Reading a nanobody interface with Trichogramma odorant-binding protein 1

The target is odorant-binding protein 1 from Trichogramma, a member of a family of small insect proteins that carry odor molecules. Its site is a patch of helices and loops with both hydrophobic and polar side chains.

Target sequence: MKLKVSGSIMFILSIYLLNVQCAKMSLEELKKMVKPISSTCKKKNNVPEDLLLASYSGVFAREKSLMCYYRCLATMLKVMNKQGQFSLDKMFAQVDLLVVEELAPRIKEIAKDCYDSTPKVDDACEYTYDLVVCAYNIDSSLSVLSR

Starting nanobody (VHH) sequence: QVQLVESGGGSVQAGGSLRLSCAASGNIYYFNALGWFRQAPGKEREGVAALILNAGITYYADSVKGRFTVSLDNAKNTVYLQMNSLKPEDTALYYCAASRGINVEYVFRPEQWDYWGQGTQVTVSA

The two are predicted to dock like this:
Amino acid sequence: MKLKVSGSIMFILSIYLLNVQCAKMSLEELKKMVKPISSTCKKKNNVPEDLLLASYSGVFAREKSLMCYYRCLATMLKVMNKQGQFSLDKMFAQVDLLVVEELAPRIKEIAKDCYDSTPKVDDACEYTYDLVVCAYNIDSSLSVLSR
Amino acid sequence: QVQLVESGGGSVQAGGSLRLSCAASGNIYYFNALGWFRQAPGKEREGVAALILNAGITYYADSVKGRFTVSLDNAKNTVYLQMNSLKPEDTALYYCAASRGINVEYVFRPEQWDYWGQGTQVTVSA
């Protein structure tokens, strides 16, 4: 008994590997991927519904619940570590892994501009909030957070 | 560092118009609201107008609605306050302000505004 199985398994594995390598997301697919993460972070930080809804159209309340919601998102998306340190290299790696090539350069450019220009503060919730607001102000059409 | 510099104040007779300007300089990418406050002698500073950047939403004090218009020139990082049909009650020192985030339920609460200009005087004579 043996071994005749390997040809079919290799073909199936090849299809899986090709699919994984081609599975980059458009902006709409990113919005869908983020929704369960956003729901988790909203519940964890007790974010008032009205503050969150307002933020989708660029009205950002400087409230601790909303600021820590953004920290939660950054941590779950692997661009911030558990100690609250943002990593531009991890942001670039995540963008290159997940985002279609037509969007990726612009997203990385915005991330670098905001990283370079946003004052570093010790409160990671506050720092993450400032980065999100900066990115939104540069190009709100690329926001992945929606209703 | 964000710096705000007001200009355009002066004296005008009742019924006249003035346009105030506020030039914002420095790194402005992380604030999302610009606004105007005023303070008459012996009174507390009060909100006049606010503009939420990128949302295109404006807020006005009831006393100035229909007479004042706030606007933004993105290319110059300059916010304007067009003041028409001026009244003696509009006499005040006018401040430009910027915020890194606003709870709109309290849009004119001064503690929500992080950066302030030096002010420009507006005097409206009867």

Numbering runs sequentially along each chain and follows no antibody scheme. All structures and binding effects come from a computer model's assessment of the interface, and none is measured.

At the start, the binder's CDR1 rests Y29 on target C134 and I138, Y30 on target P119 and C134, and N32 on target F60. In CDR2, I52 meets target V59 and N54 hydrogen-bonds to target N137. In CDR3, R100 forms a salt bridge with target D130, and I102 pairs backbones with target F60. Each step alters the best binder so far, called the parent, and is compared with it.

What follows from A to G at position 55 in CDR2 and G to A at position 101 in CDR3?

Prediction: The variant is far less likely to bind, by the model. In the parent, A55 grazes target S57 and V59, and G101 lies near target F60, R62 and Y129. The variant has no reliable placement. An added methyl may crowd position 101, or glycine may loosen CDR2, but the effects cannot be separated.

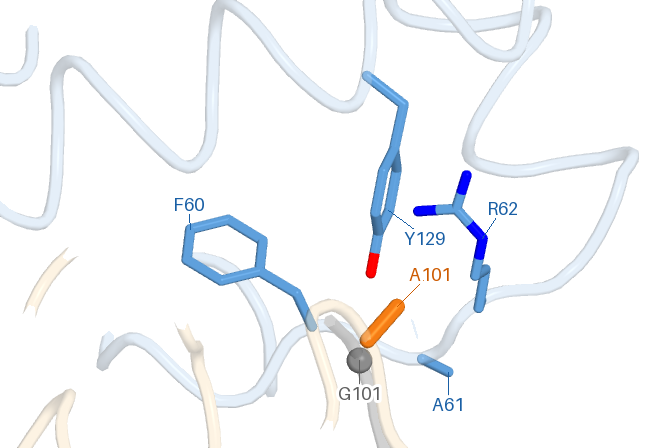
G to A at position 101, overlaid on the parent's pose near target F60, R62 and Y129, with the old side chain gray, the new one orange and target residues blue. The close-ups each come from a single predicted structure, whose polar contacts are dashed; a bond that most other predictions lack is treated as absent in the text.

How does CDR2 respond to N to T at position 54 and A to H at position 55?

Prediction: Binding becomes much less likely in the model. The parent's N54 lies against target Y136 and hydrogen-bonds to target N137, while A55 makes only glancing contact. No dependable complex emerges, perhaps because branched threonine or the rigid histidine ring fits poorly here.

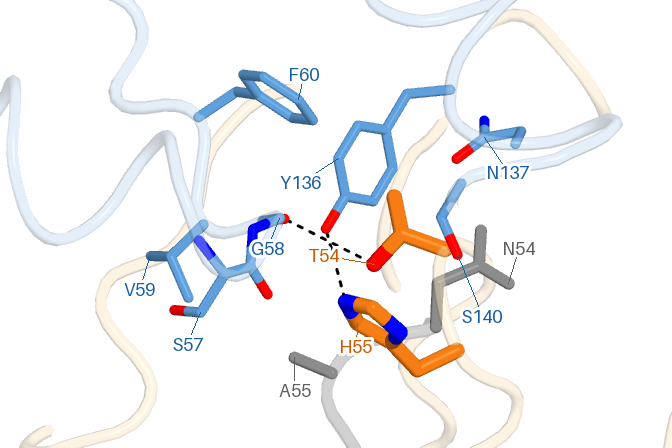
N to T at position 54 and A to H at position 55, near target S57, V59, Y136 and N137.

What does Y to L at position 106 in CDR3 do?

Prediction: The model finds this design less likely to bind. Binder Y106 has no lasting contact with the target, yet the leucine variant cannot be placed with confidence. The contacts do not explain this, though the ring might support the loop's shape.

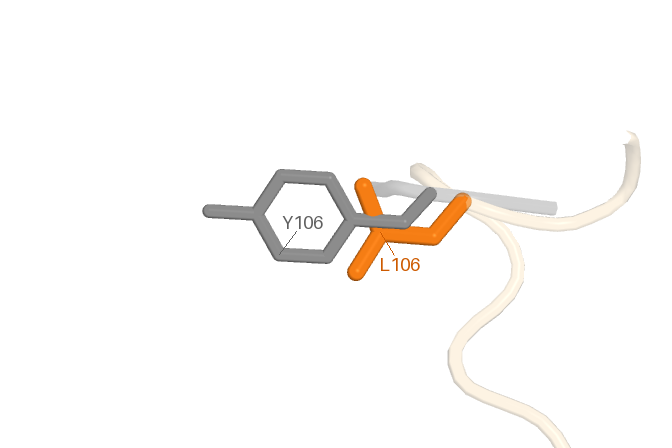
Y to L at position 106, with no target residue close enough to draw.

What is the effect of Y to K at position 30 in CDR1?

Prediction: Binding is less likely, by the model, so the starting design remains the parent. The tyrosine covers target P119 and C134, whereas the lysine variant finds no settled position. A charged side chain probably suits this nonpolar spot poorly.

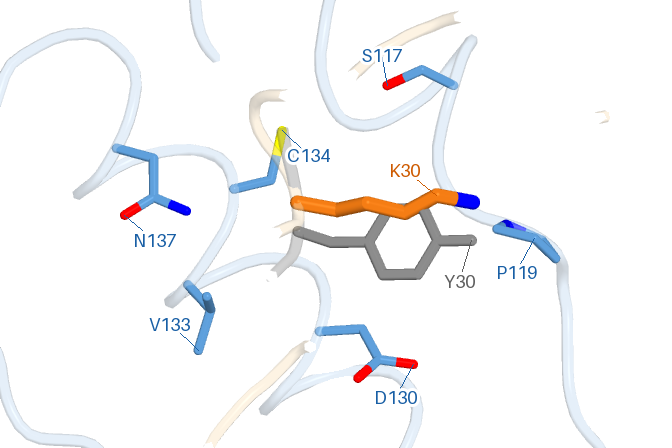
Y to K at position 30, beside target P119 and C134.

What comes of N to G at position 54 with A to Q at position 55 in CDR2?

Prediction: The pair is far more likely to bind, by the model, and is carried forward. Where N54 touched target Y136 and hydrogen-bonded to target N137, G54 bonds to that asparagine through its backbone. Q55 reaches further than alanine, lying against target S57 and Y136 and hydrogen-bonding to the latter. Binder N32 also gains contact with target V59. Glycine may let the loop sit close while glutamine supplies reach, but neither replacement is tested alone.

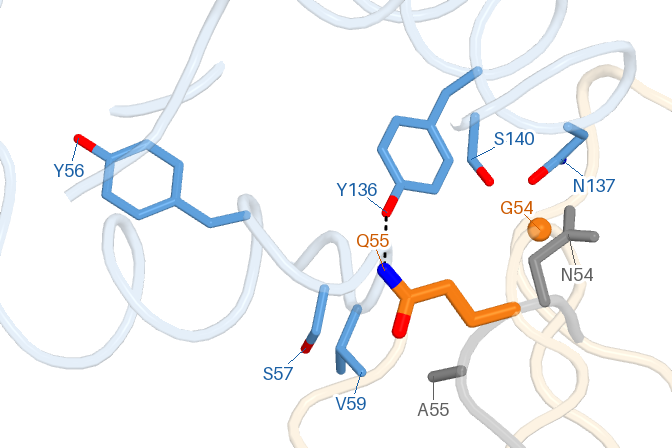
N to G at position 54 and A to Q at position 55, near target S57, Y136 and N137.

How does the design fare with Y to M at position 29 in CDR1?

Prediction: It is much less likely to bind, according to the model. Y29 rests on target C134, N137 and I138, and its backbone bonds to target N137. With methionine, no credible arrangement appears. Hydrophobic character alone seems insufficient, and the broad, rigid ring may be what this surface needs.

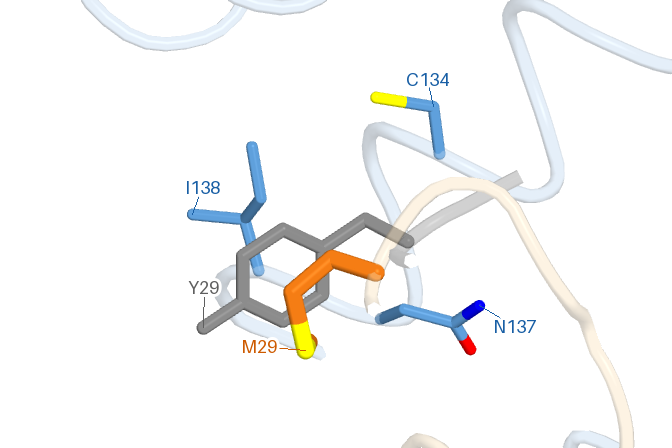
Y to M at position 29, against target C134, N137 and I138.

What about Y to G at position 29 together with Y to R at position 30?

Prediction: The model makes binding far less likely. The parent's Y29 covers target C134, N137 and I138, and Y30 meets target P119. The variant loses both CDR1 rings and has no convincing placement. Lost packing and a charge beside a nonpolar patch are both plausible causes.

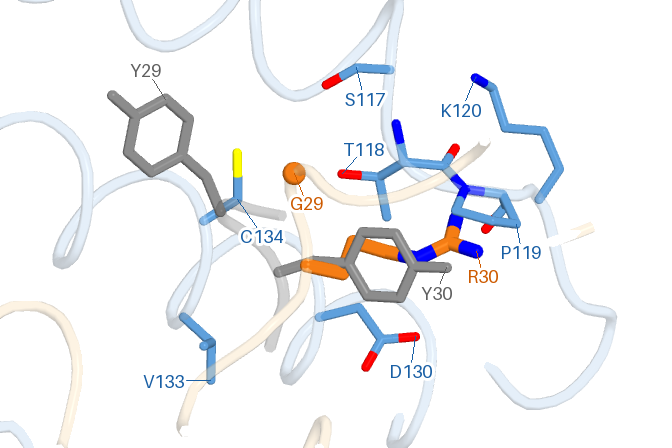
Y to G at position 29 and Y to R at position 30, overlaid on the parent's pose near target P119, D130 and C134.

What happens with Y to F at position 29 in CDR1 and G to L at position 101 in CDR3?

Prediction: This variant is far less likely to bind in the model. No trustworthy complex forms, although phenylalanine retains the ring that meets target C134, N137 and I138. Leucine adds bulk where G101 skims target F60, A61, R62 and Y129. Crowding is a reasonable suspicion, but the lost hydroxyl may also matter.

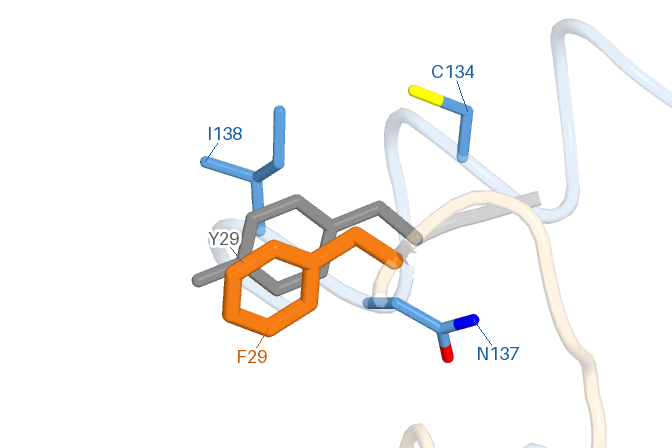
Y to F at position 29, overlaid on the parent's pose beside target C134, N137 and I138.

What results from F to N at position 31 and N to V at position 32 in CDR1?

Prediction: By the model, binding is far more likely, and this design becomes the parent. Position 31 keeps its backbone hydrogen bond to target N137. N32 had bonded to the backbone of target G58 and F60 and touched target V59 and F60; V32 instead nestles against target F60 and V133. Binder N27 gains a bond to the backbone of target S117, while binder L53 loses contact with target N137. Valine plausibly suits its hydrophobic neighbors, though removing the ring at position 31 may contribute.

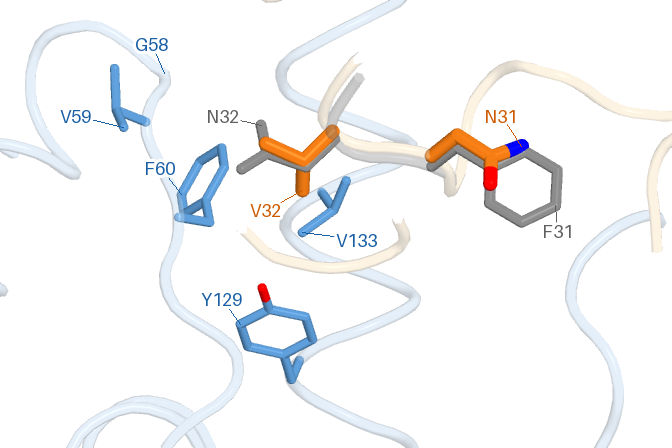
F to N at position 31 and N to V at position 32, near target G58, F60 and V133.

How does CDR3 take G to Y at position 101 and I to V at position 102?

Prediction: The result is much less likely to bind, by the model. In the parent, I102 touches target V59 and pairs backbones with target F60 and A61, which G101 only brushes. The variant's placement is uncertain. A large ring could obstruct that close backbone approach, and the shorter valine could lose packing.

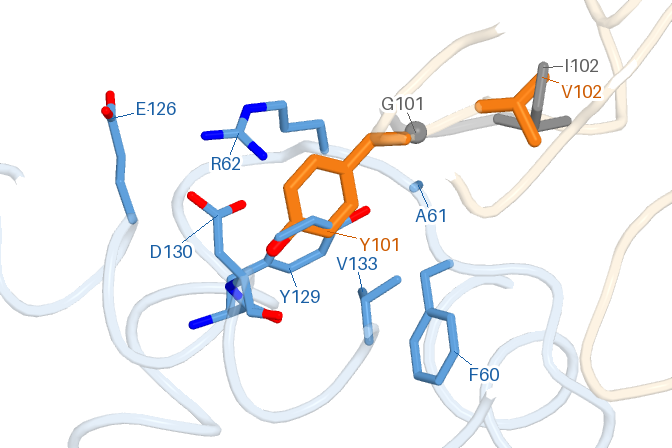
G to Y at position 101 and I to V at position 102, overlaid on the parent's pose near target F60, A61, R62 and Y129.

What follows from V to Q at position 32 in CDR1 and V to P at position 104 in CDR3?

Prediction: The modelled likelihood of binding falls sharply. V32 sits on target F60 and V133, while V104 hardly reaches target V59. The variant yields no reliable complex. Glutamine may be too long and polar for the hydrophobic patch, or proline may distort CDR3.

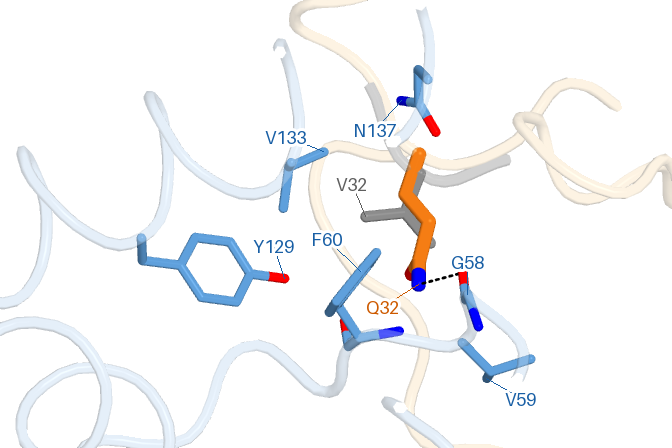
V to Q at position 32, near target F60 and V133.

What does Y to V at position 30 in CDR1 do?

Prediction: The design is more likely to bind, by the model, and the replacement is kept. Tyrosine lay on target P119, whereas valine meets target T118. Binder Y29 gains a backbone-to-backbone bond with target C134, and binder L53 regains contact with target N137. Unlike long, charged lysine or arginine, a compact nonpolar residue may let CDR1 settle closer.

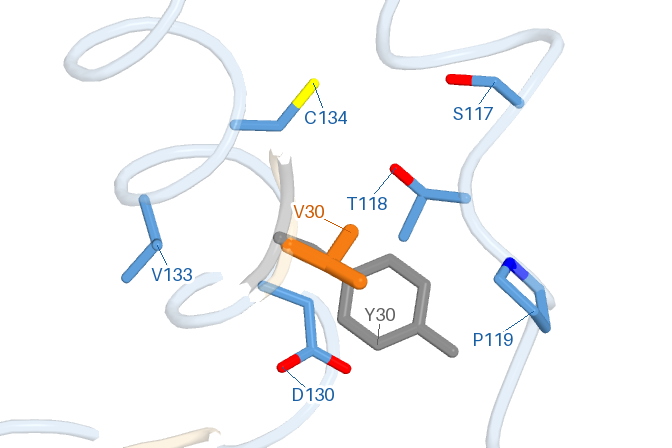
Y to V at position 30, near target T118, P119 and C134.

What is the effect of L to G at position 53 in CDR2?

Prediction: Binding is far less likely in the model. Leucine leans on target N137, and without it the binder cannot be positioned reliably. An earlier parent did well without that contact, so extra flexibility from adjacent glycines at positions 53 and 54 may matter as well.

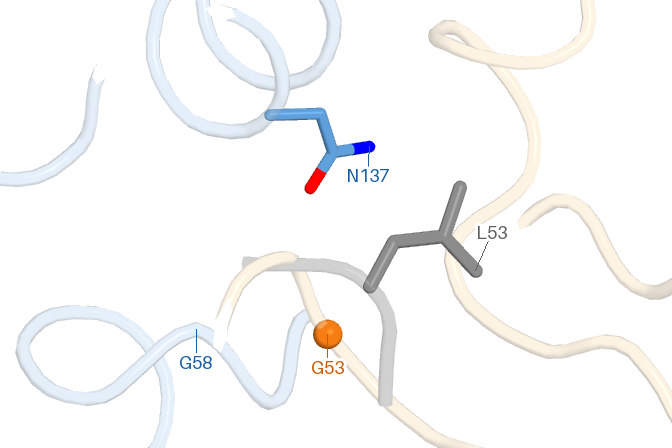
L to G at position 53, near target G58 and N137.

How do L to M at position 53 and G to A at position 54 fare?

Prediction: Together they leave the design less likely to bind, by the model. M53 only grazes target N137, where leucine had packed. A54 touches target Y136 and N137 but lacks glycine's backbone hydrogen bond, and binder Q55 no longer rests on target Y136. The added methyl may displace CDR2, though methionine could share responsibility.

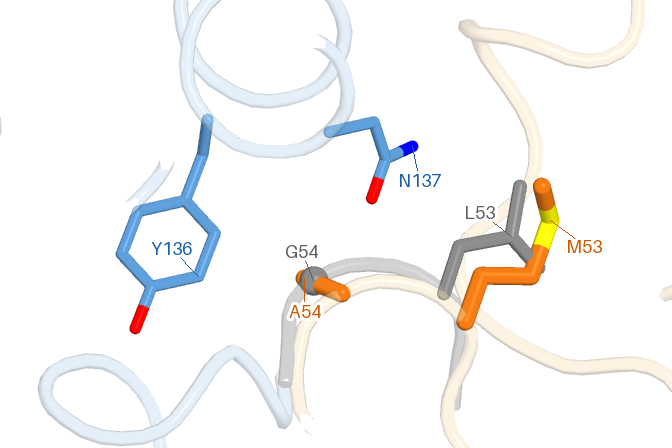
L to M at position 53 and G to A at position 54, beside target Y136 and N137.

What comes of Y to N at position 29 and N to L at position 31 in CDR1?

Prediction: The model rates binding as less likely. Both positions keep their backbone bonds to target N137. N29 still touches target C134, but loses tyrosine's backbone pairing with it and the packing against target N137 and I138. Binder N27 trades contacts with target S117 for one with target P119, and binder V30 leaves target T118. This fits a need for the ring at position 29, although the replacements are not separated.

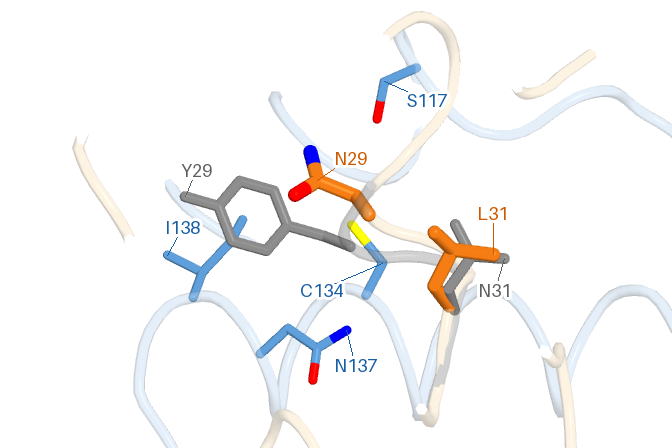
Y to N at position 29 and N to L at position 31, near target C134, N137 and I138.

What happens with N to W at position 31 and V to Y at position 32?

Prediction: This design is much less likely to bind, by the model. The parent's N31 bonds through its backbone to target N137, and V32 fits against target F60 and V133. No clear bound arrangement remains, suggesting that one or both rings are too bulky for this stretch of CDR1.

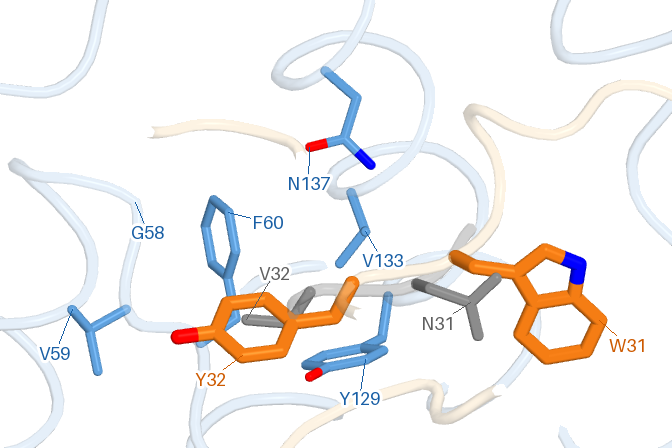
N to W at position 31 and V to Y at position 32, near target F60, V133 and N137.

What does I to F at position 52 in CDR2 change?

Prediction: The variant is about as likely to bind as the parent, by the model, and the parent is retained. Either side chain rests on target V59, which suggests some tolerance for hydrophobic shape. Hydrogen bonds from binder N27 to target S117 and from binder I102 to target A61 are lost at little apparent cost.

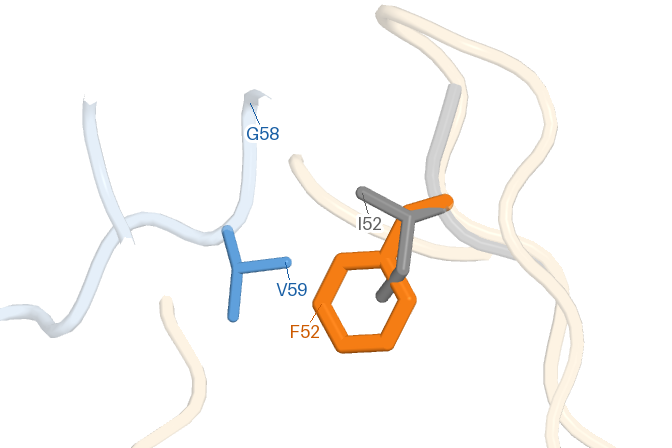
I to F at position 52, beside target G58 and V59.

The best design overall carries V30, N31, V32, G54 and Q55. By the model, it is far more likely to bind than the start, and its interface is predicted with confidence.

Final sequence: QVQLVESGGGSVQAGGSLRLSCAASGNIYVNVALGWFRQAPGKEREGVAALILGQGITYYADSVKGRFTVSLDNAKNTVYLQMNSLKPEDTALYYCAASRGINVEYVFRPEQWDYWGQGTQVTVSA

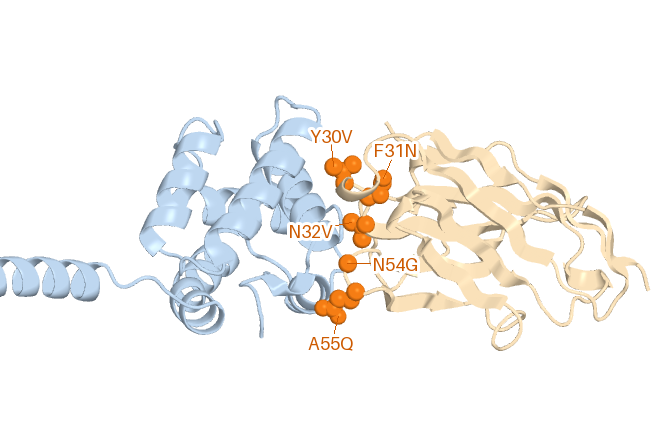
The whole final complex, with the target pale blue, the binder pale orange and side chains that differ from the start as orange spheres.

For this target, the predictions favor a binder that surrounds target N137 with backbone hydrogen bonds from positions 29, 31 and 54. In CDR1, they favor tyrosine at 29 over target C134 and I138, and compact nonpolar residues at 30, against target T118, and at 32, against target F60 and V133. Asparagine serves at 31, and binder N27 adds hydrogen bonding to target S117. In CDR2, they favor a hydrophobic residue at 52, leucine at 53, and glycine at 54 paired with a glutamine at 55 that reaches target Y136.

In CDR3, the favored design keeps R100 for its salt bridge with target D130, I102 for backbone pairing with target F60 and A61, and Y106, whose role is unexplained. Binder R100 and E105 remain near the like charges of target R62 and D50, respectively, and no step tests them. The predictions argue against positive charge at 30, losing the ring at 29 and glycine at 53. They also disfavor large residues at 32 and replacing the glycine at 101, though that evidence comes only from paired replacements.